# A nanobody against a RelE/ParE family toxin

The target is a type II toxin-antitoxin system RelE/ParE family toxin from Betaproteobacteria.

Target sequence: MNLVVEAQAQAELNDARDYYLEHASANIARAFLEQFERAVNLLRMHPALGTPVSARLRKLPLRRFPYWLIYRLHGETLSILAVAHQRRRPGYWSRWR

Starting nanobody, numbered sequentially along the chain: DVQLVESGGGLVQAGGSLRVSCAASGRSISDFLMGWFRQAPGKEREFVAAINADGGIKYYADSVKGRFTISRDSAKNTVYLQMNSLKPEDTAVYYCAAVEKSRGFFSNRPRDIDYWGQGTQVTVSS

Predicted complex (target, then binder):
């Protein structure tokens, strides 16, 4: 299983980490990144764990933090397409067919 | 603490392929998330690709996705960047980068990188 974190998800991780560094603490920012890593490792072992949101997209909540991992399975590749805050309008990532 | 030495750069025709290598010494690459940045003349250093400590998670910039592949060889303590379908826009000095794996995430911002290599020049002719 190849797992790839796409550029938008990378940018969203950076933004979330920076938000927690600025408005909370370094410890909370690190905890956020640890929960991201935990969730990605669960998906490496259990690719179908997330809830389907379309024919090709699934979502998995991060533990403790109000974010969805939006991901796609295609062949041997799992792509993390977004790390979306749960208050954002759903479906903006649906354009990624 | 860890020293990173890139190699494999050179001149290649557009459409061609090249593999650059980053040999680490002092510590095992299993202690790090490893990655590549590049810097073209007059531009800021930009993220290219990264790979986590066990090799299971890979990150790519949009500009190289589908053309570049990052990999690692723990036995040789080396990280590779296979570059296919090269374009003149890929011309740059390519830098190996490492962050402590306790960070949990490879930042695509140069200021967040713990260790840098010296760089290797890749030139893609049209």

Every structure and binding effect here is a computational prediction, not a measurement.

## CDR2 and CDR3 contacts

Does predicted binding get worse or better with D54N/G56Y/F105H? Much worse than with the template, the best design so far, here the starting nanobody. In CDR2, Asp54 forms a salt bridge with target Arg44, which Gly56 only grazes. In CDR3, Phe105 packs against target Leu13, Asn14, Arg17 and Leu33. The variant has no reliable pose, so its contacts are unknown.

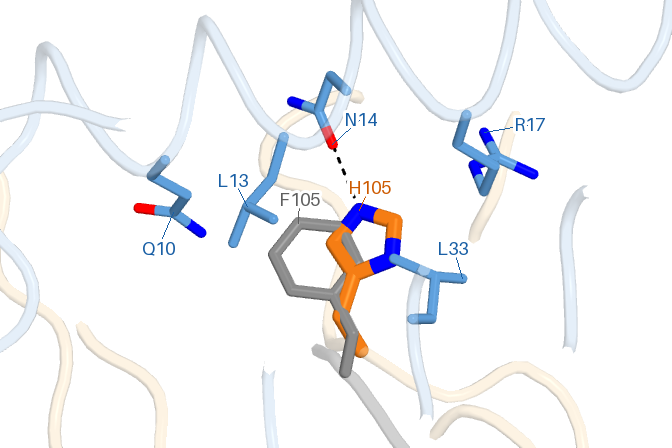
F105H near target Leu13, Asn14, Arg17 and Leu33, with the old side chain gray, the new one orange and target residues blue. The close-ups each come from a single predicted structure, whose polar contacts are dashed; a bond that most other predictions lack is treated as absent in the text.

Briefly, what does F105Y/R109S do to predicted binding? It impairs it severely. Tyrosine adds a hydroxyl to a partly hydrophobic contact, while serine gives up CDR3 Arg109's salt bridge with target Asp18. Either might explain why no dependable pose emerges.

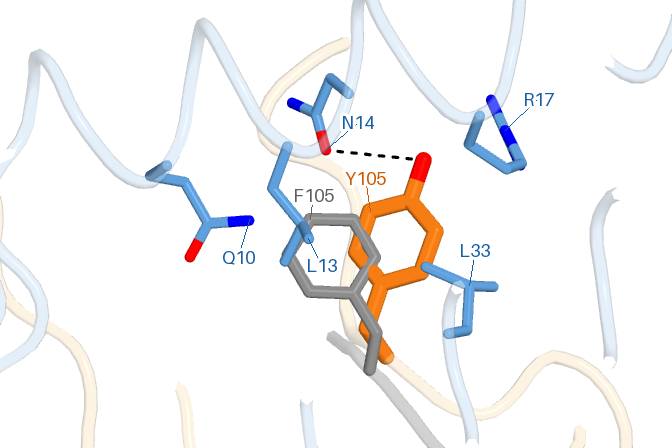
F105Y near target Leu13, Asn14, Arg17 and Leu33.

True or false: I57L/G104L/D112G is predicted to favor binding? False; it strongly disfavors it, leaving the pose uncertain. Leucine reshapes CDR2 Ile57, which packs against target Leu3, Val40 and Arg44. In CDR3, Leu104 adds bulk near target Glu37, and Gly112 removes a salt bridge with target Arg17.

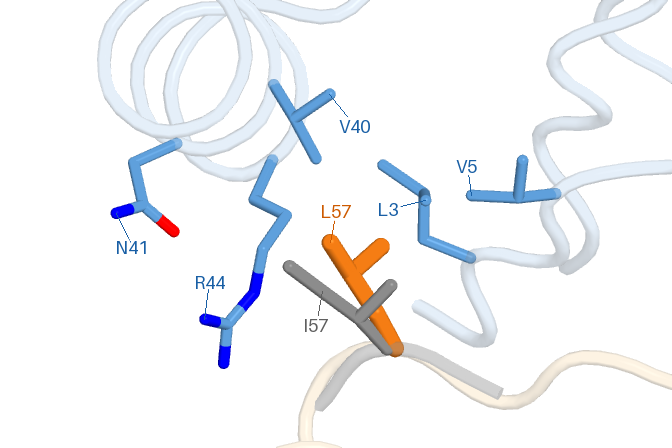
I57L overlaid on the template's pose, near target Leu3, Val40 and Arg44.

Would I57K/N108S be expected to mature affinity? No, it erodes it sharply, with no credible pose. Lysine brings positive charge to a hydrophobic patch beside target Arg44, and serine may be too short to keep CDR3 Asn108's hydrogen bond to target Asn14.

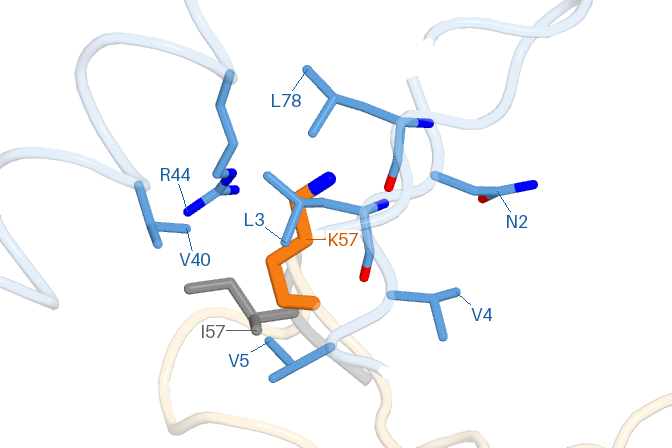
I57K overlaid on the template's pose, near target Leu3, Val40 and Arg44.

Say we engineer in G56W/Y59H: gain, loss or no real change? A large predicted loss, without a settled pose. Tryptophan adds considerable bulk near target Leu3 and Arg44. The smaller, more polar histidine may not reproduce CDR2 Tyr59's packing against target Val5 and Gln10.

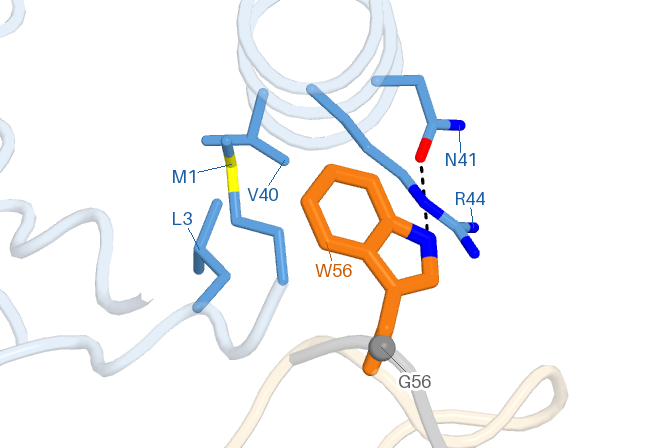
G56W near target Leu3, Val40, Asn41 and Arg44.

Is modelled binding worse or better with G56Y/G104L/F105H? Better, and this becomes the template. Where glycines offered little contact, Tyr56 packs against target Arg44, and Leu104 against target Arg30, Leu33 and Glu34. His105 retains packing on target Arg17 and Leu33 and hydrogen-bonds to Asn14.

Binder Phe47 and Phe106 also gain contacts with target Gln10, and Ser102 with target Arg30, although Asp54's salt bridge disappears. All three substitutions appeared in earlier losing combinations, so a group's result need not apply to each member.

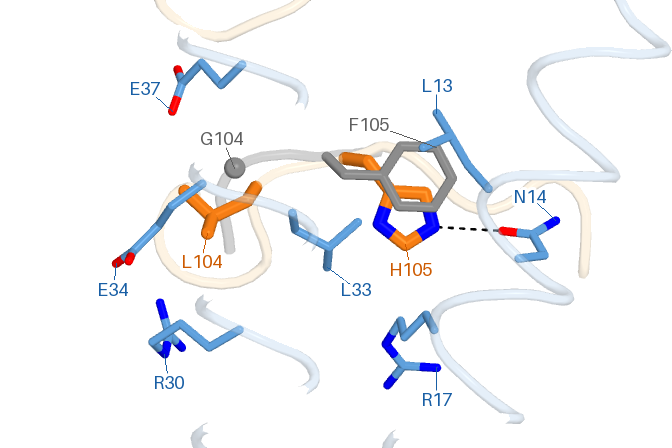
F105H and G104L near target Asn14, Arg17, Arg30, Leu33 and Glu34.

## The loops facing the target's helices

What is the predicted effect of S28T/D54N/S102R on binding? It impairs it. Binder positions 28, in CDR1, and 54 have no lasting target contact before or after. In CDR3, Arg102 loses the backbone hydrogen bond that Ser102 makes with target Arg30, though the cost cannot be assigned to it alone.

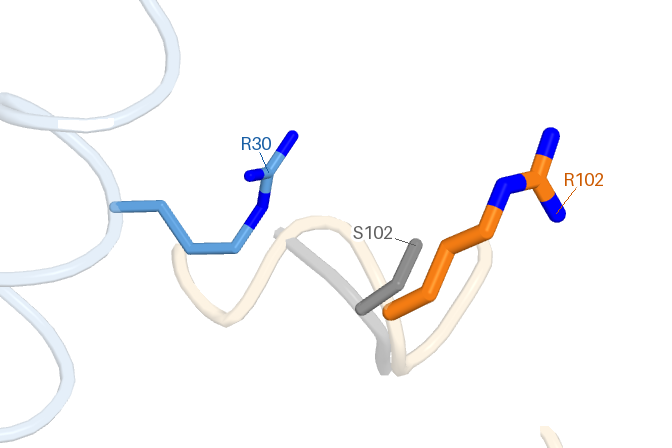
S102R near target Arg30.

True or false: Y56H/L104M would favor modelled binding? False; it is about unchanged, and the template stays. His56 still packs against target Arg44 and adds a hydrogen bond to it. Met104 keeps target Leu33 and Glu34, trading Arg30 for Glu37. Another ring and another hydrophobic chain seem to do similar jobs.

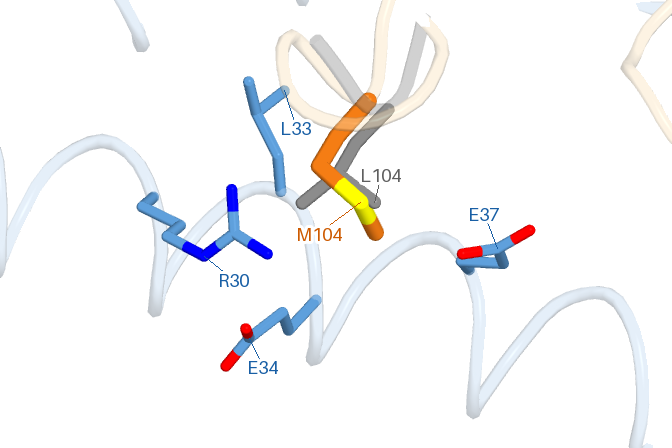
L104M near target Arg30, Leu33, Glu34 and Glu37.

Is Y59E/F106M predicted to be affinity-maturing? No, affinity falls steeply, and the pose is unresolved. Glutamate puts charge where Tyr59 covers target Val5 and Gln10. Phe106 hydrogen-bonds to Gln10 through the backbone, which methionine could do too, but the ring may help position the loop.

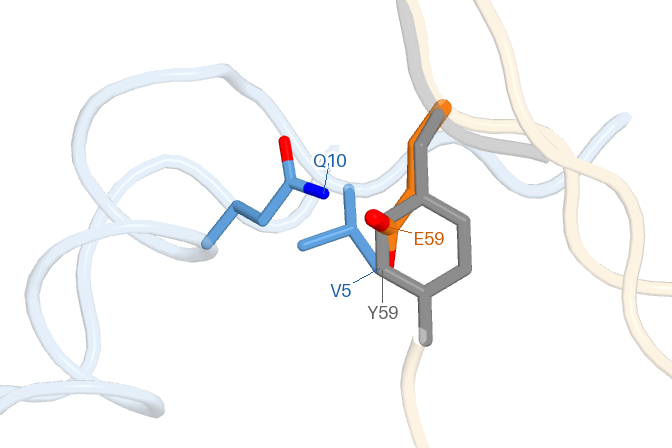
Y59E overlaid on the template's pose, near target Val5 and Gln10.

Suppose we introduce Y59K/S102E/F106L: gain, loss or neither? A heavy predicted loss, with no trustworthy pose. The binder loses both aromatic residues beside target Gln10 and gains an acid near target Arg30. Variants with either charge at position 59 have now fared poorly, hinting that its packing matters.

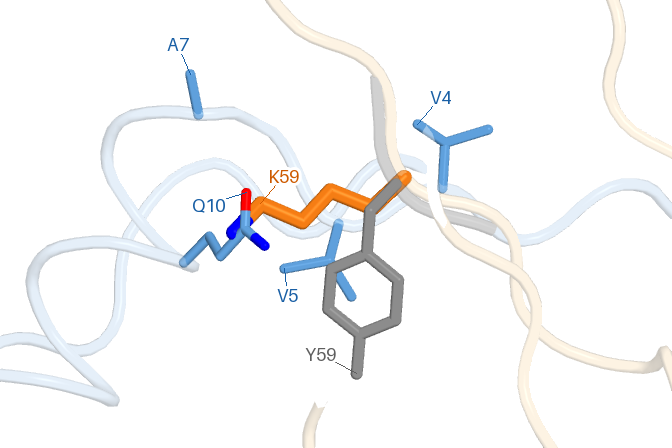
Y59K overlaid on the template's pose, near target Val5 and Gln10.

Does Y56Q/S102W/L104E make binding worse or better? Much worse, by prediction. Gln56 still packs against target Arg44 and adds a hydrogen bond, while Trp102 preserves the backbone bond to target Arg30. Glu104 retains some of leucine's packing but sits near target Glu34 and Glu37, making charge repulsion a plausible cause.

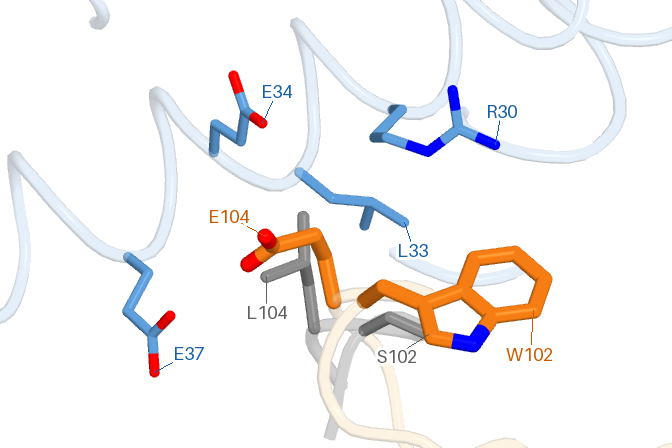
L104E and S102W near target Arg30, Leu33, Glu34 and Glu37.

In short, how does Y59H/R109H affect computed binding? It impairs it greatly, and no firm pose is found. His59 offers less surface to target Val5 and Gln10. His109, shorter than arginine and mostly neutral, is unlikely to maintain the salt bridge with target Asp18.

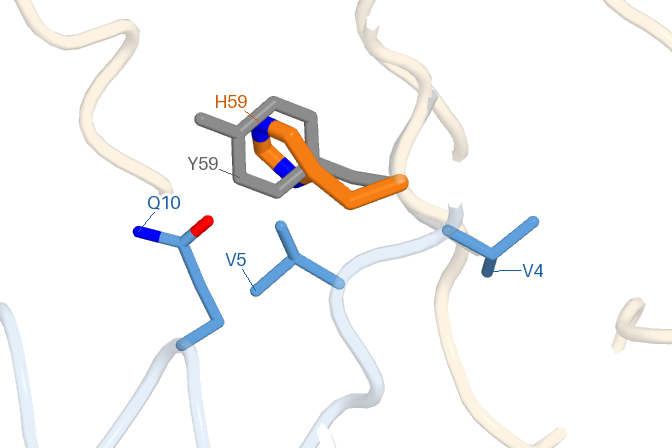
Y59H near target Val4, Val5 and Gln10.

True or false: Y59T/L104T should favor binding? False; the prediction is far worse, with the pose in doubt. Small, polar threonines probably cover less of target Val5 and Gln10 at position 59, and less of target Arg30, Leu33 and Glu34 at 104.

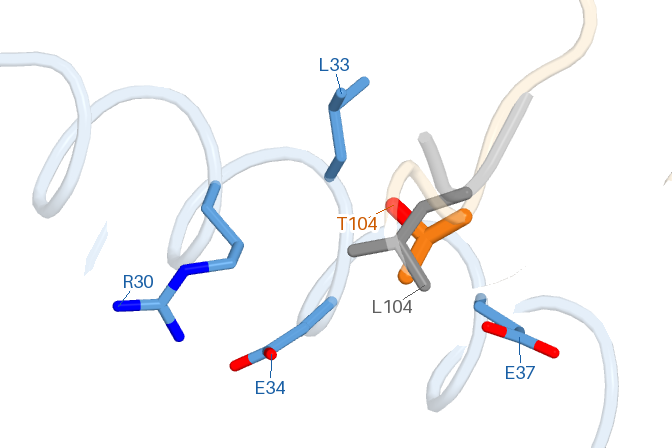
L104T near target Arg30, Leu33, Glu34 and Glu37.

Would L33Q/S102R count as affinity-maturing? Yes, predicted affinity rises greatly, and this becomes the template. The binder's own position 33, in CDR1, makes no steady target contact as either residue. Arg102 gives up the backbone bond and only brushes target Arg30.

The pose shifts, however. Tyr56 gains packing on target Asn41, and Ile57 on target Glu37. His105 leaves target Asn14 and now hydrogen-bonds to Glu34 and Glu37, while Leu104 and Phe47 lose packing. The substituted residues' own contacts do not explain the gain, which may come from this repositioning. S102R also appeared in a losing step, and neither substitution is tested alone.

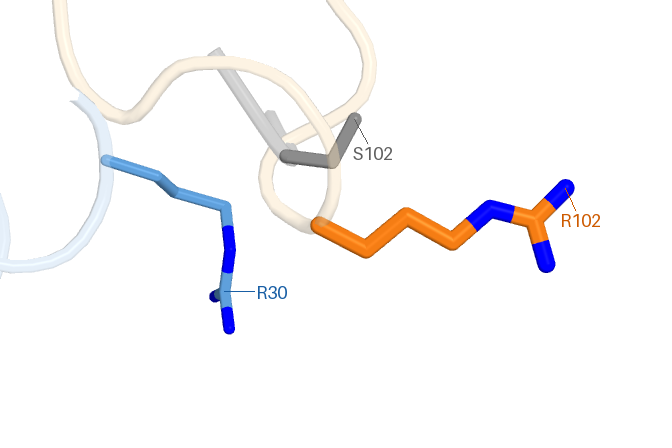
S102R near target Arg30.

## The strand edge and the helical surface

Say we build in Y59Q/L104F: gain, loss or no real change? A large modelled loss. Gln59 keeps target Gln10 but loses Val5. Phe104 packs against target Leu33, Phe36 and Glu37, where leucine has little contact. However, binder Ile57 loses Glu37, Tyr60 its backbone bond to Gln10, and His105 its packing on Glu34. New contacts at one position may cost more elsewhere.

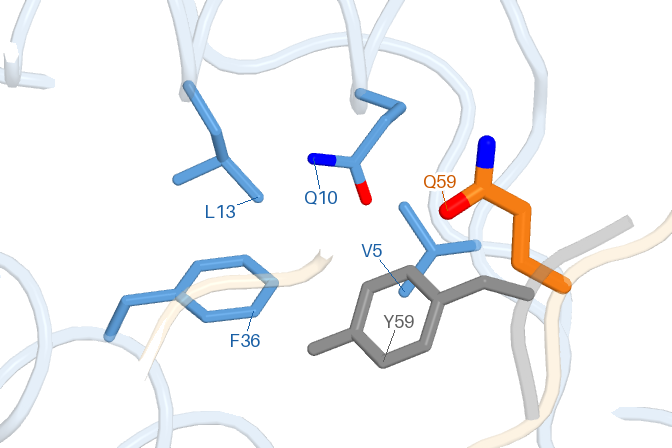
Y59Q near target Val5, Gln10, Leu13 and Phe36.

Is binding expected to be worse or better with R102S/L104G/H105F? Far worse. These reversions restore Ser102's backbone bond to target Arg30, while Gly104, like leucine, makes little contact. Phe105 packs on target Arg17 and Leu33 but cannot reproduce histidine's hydrogen bonds to Glu34 and Glu37, a likely cost. Tyr56 also loses target Asn41.

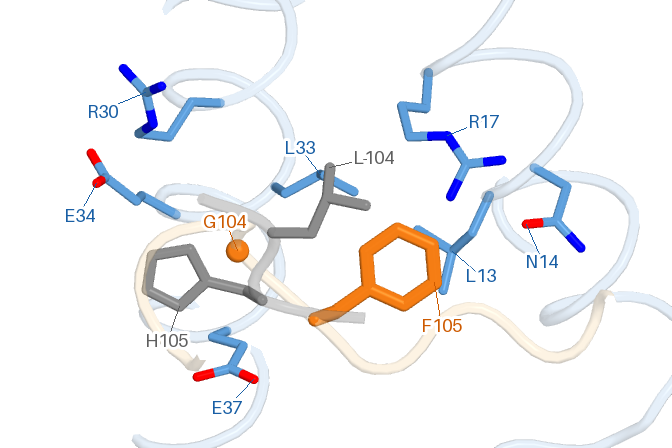
H105F and L104G near target Arg17, Leu33, Glu34 and Glu37.

Briefly, what does R109F/D112Y mean for predicted binding? It impairs it badly. Arg109 packs on target Asn14 and pairs with Asp18, while Asp112 pairs with target Arg17. Neither aromatic replacement holds a contact, and Tyr56 loses target Asn41. This patch appears to need complementary charges.

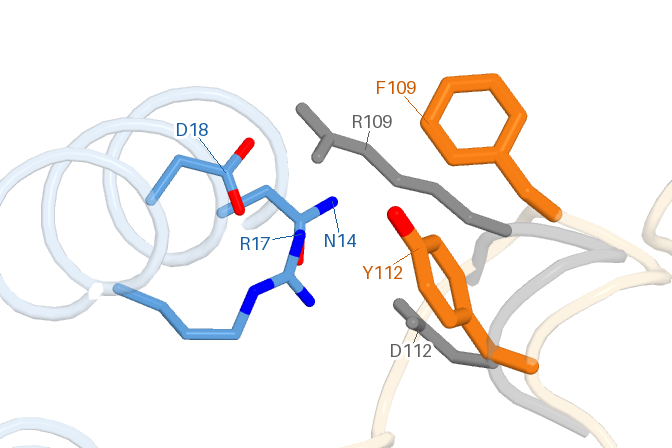
R109F and D112Y near target Asn14, Arg17 and Asp18.

True or false: I57V/F106S/R109V favors computed binding? False; it strongly disfavors it, and no convincing pose remains. Valine shortens Ile57, which rests on target Leu3, Glu37 and Val40. Serine removes the ring packed against target Gln10 and Leu13, and Val109 cannot pair with target Asp18.

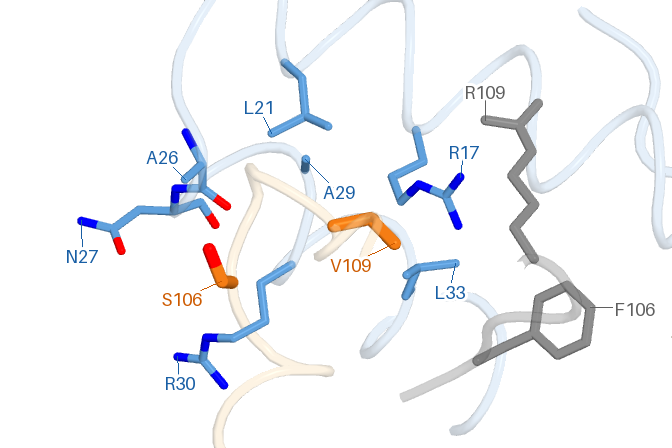
F106S and R109V overlaid on the template's pose, with target residues including Arg17, Leu21, Arg30 and Leu33.

Would Y56G/H105F/R109N mature predicted affinity? No, it erodes it substantially. Gly56 loses tyrosine's packing on target Asn41 and Arg44 and its hydrogen bond to the Glu37 backbone. Phe105 packs on target Phe36 and Glu37 without histidine's hydrogen bonds, and Asn109 loses steady contact. Asp54's restored salt bridge and Leu104's packing on target Arg17 apparently cannot compensate.

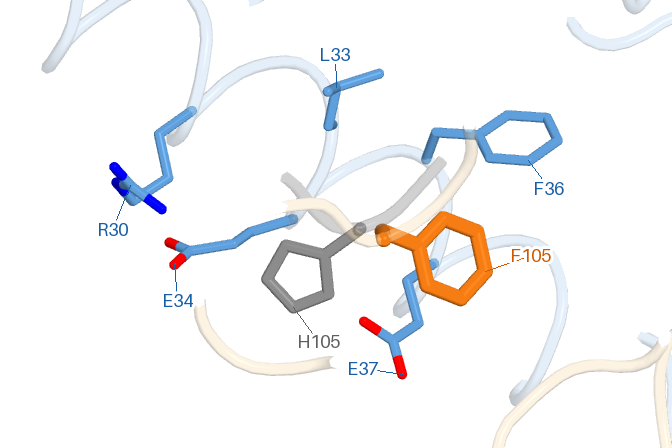
H105F near target Leu33, Glu34, Phe36 and Glu37.

## What the target asks of a binder

The best design carries L33Q/G56Y/S102R/G104L/F105H. It has a confidently modelled interface and is predicted to bind far better than the starting nanobody.

Final sequence: DVQLVESGGGLVQAGGSLRVSCAASGRSISDFQMGWFRQAPGKEREFVAAINADGYIKYYADSVKGRFTISRDSAKNTVYLQMNSLKPEDTAVYYCAAVEKRRLHFSNRPRDIDYWGQGTQVTVSS

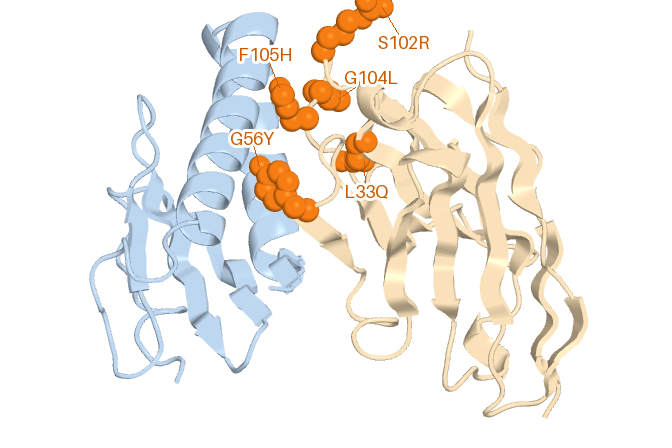
The final complex, with the target pale blue, the binder pale orange and side chains that differ from the start as orange spheres.

Since substitutions always come in groups, preferences at single positions are inferences. Along the target's strand, the predictions favor keeping binder Lys58's backbone bonds to Leu3 and Val5, flanked by hydrophobic Ile57 and aromatic Tyr59. Framework Tyr60 packs on target Val4, and Lys65 pairs with target Glu6.

Against the helices, they favor a ring at binder position 56 beside target Arg44, hydrogen-bonding His105 beside target Glu34 and Glu37, and aromatic Phe106 on target Gln10 and Leu13. Binder Asn108 bonds to target Gln10 and Asn14, while Arg109 and Asp112 complement target Asp18 and Arg17. Binder Gln33 and Arg102 are favored together despite little direct contact, and position 104 seems to suit a medium-sized hydrophobic chain.

The predictions argue against an acid at 104 and against giving up either CDR3 salt bridge. They also discourage replacing Ile57, Tyr59 or Phe106, since every variant that does so fares far worse.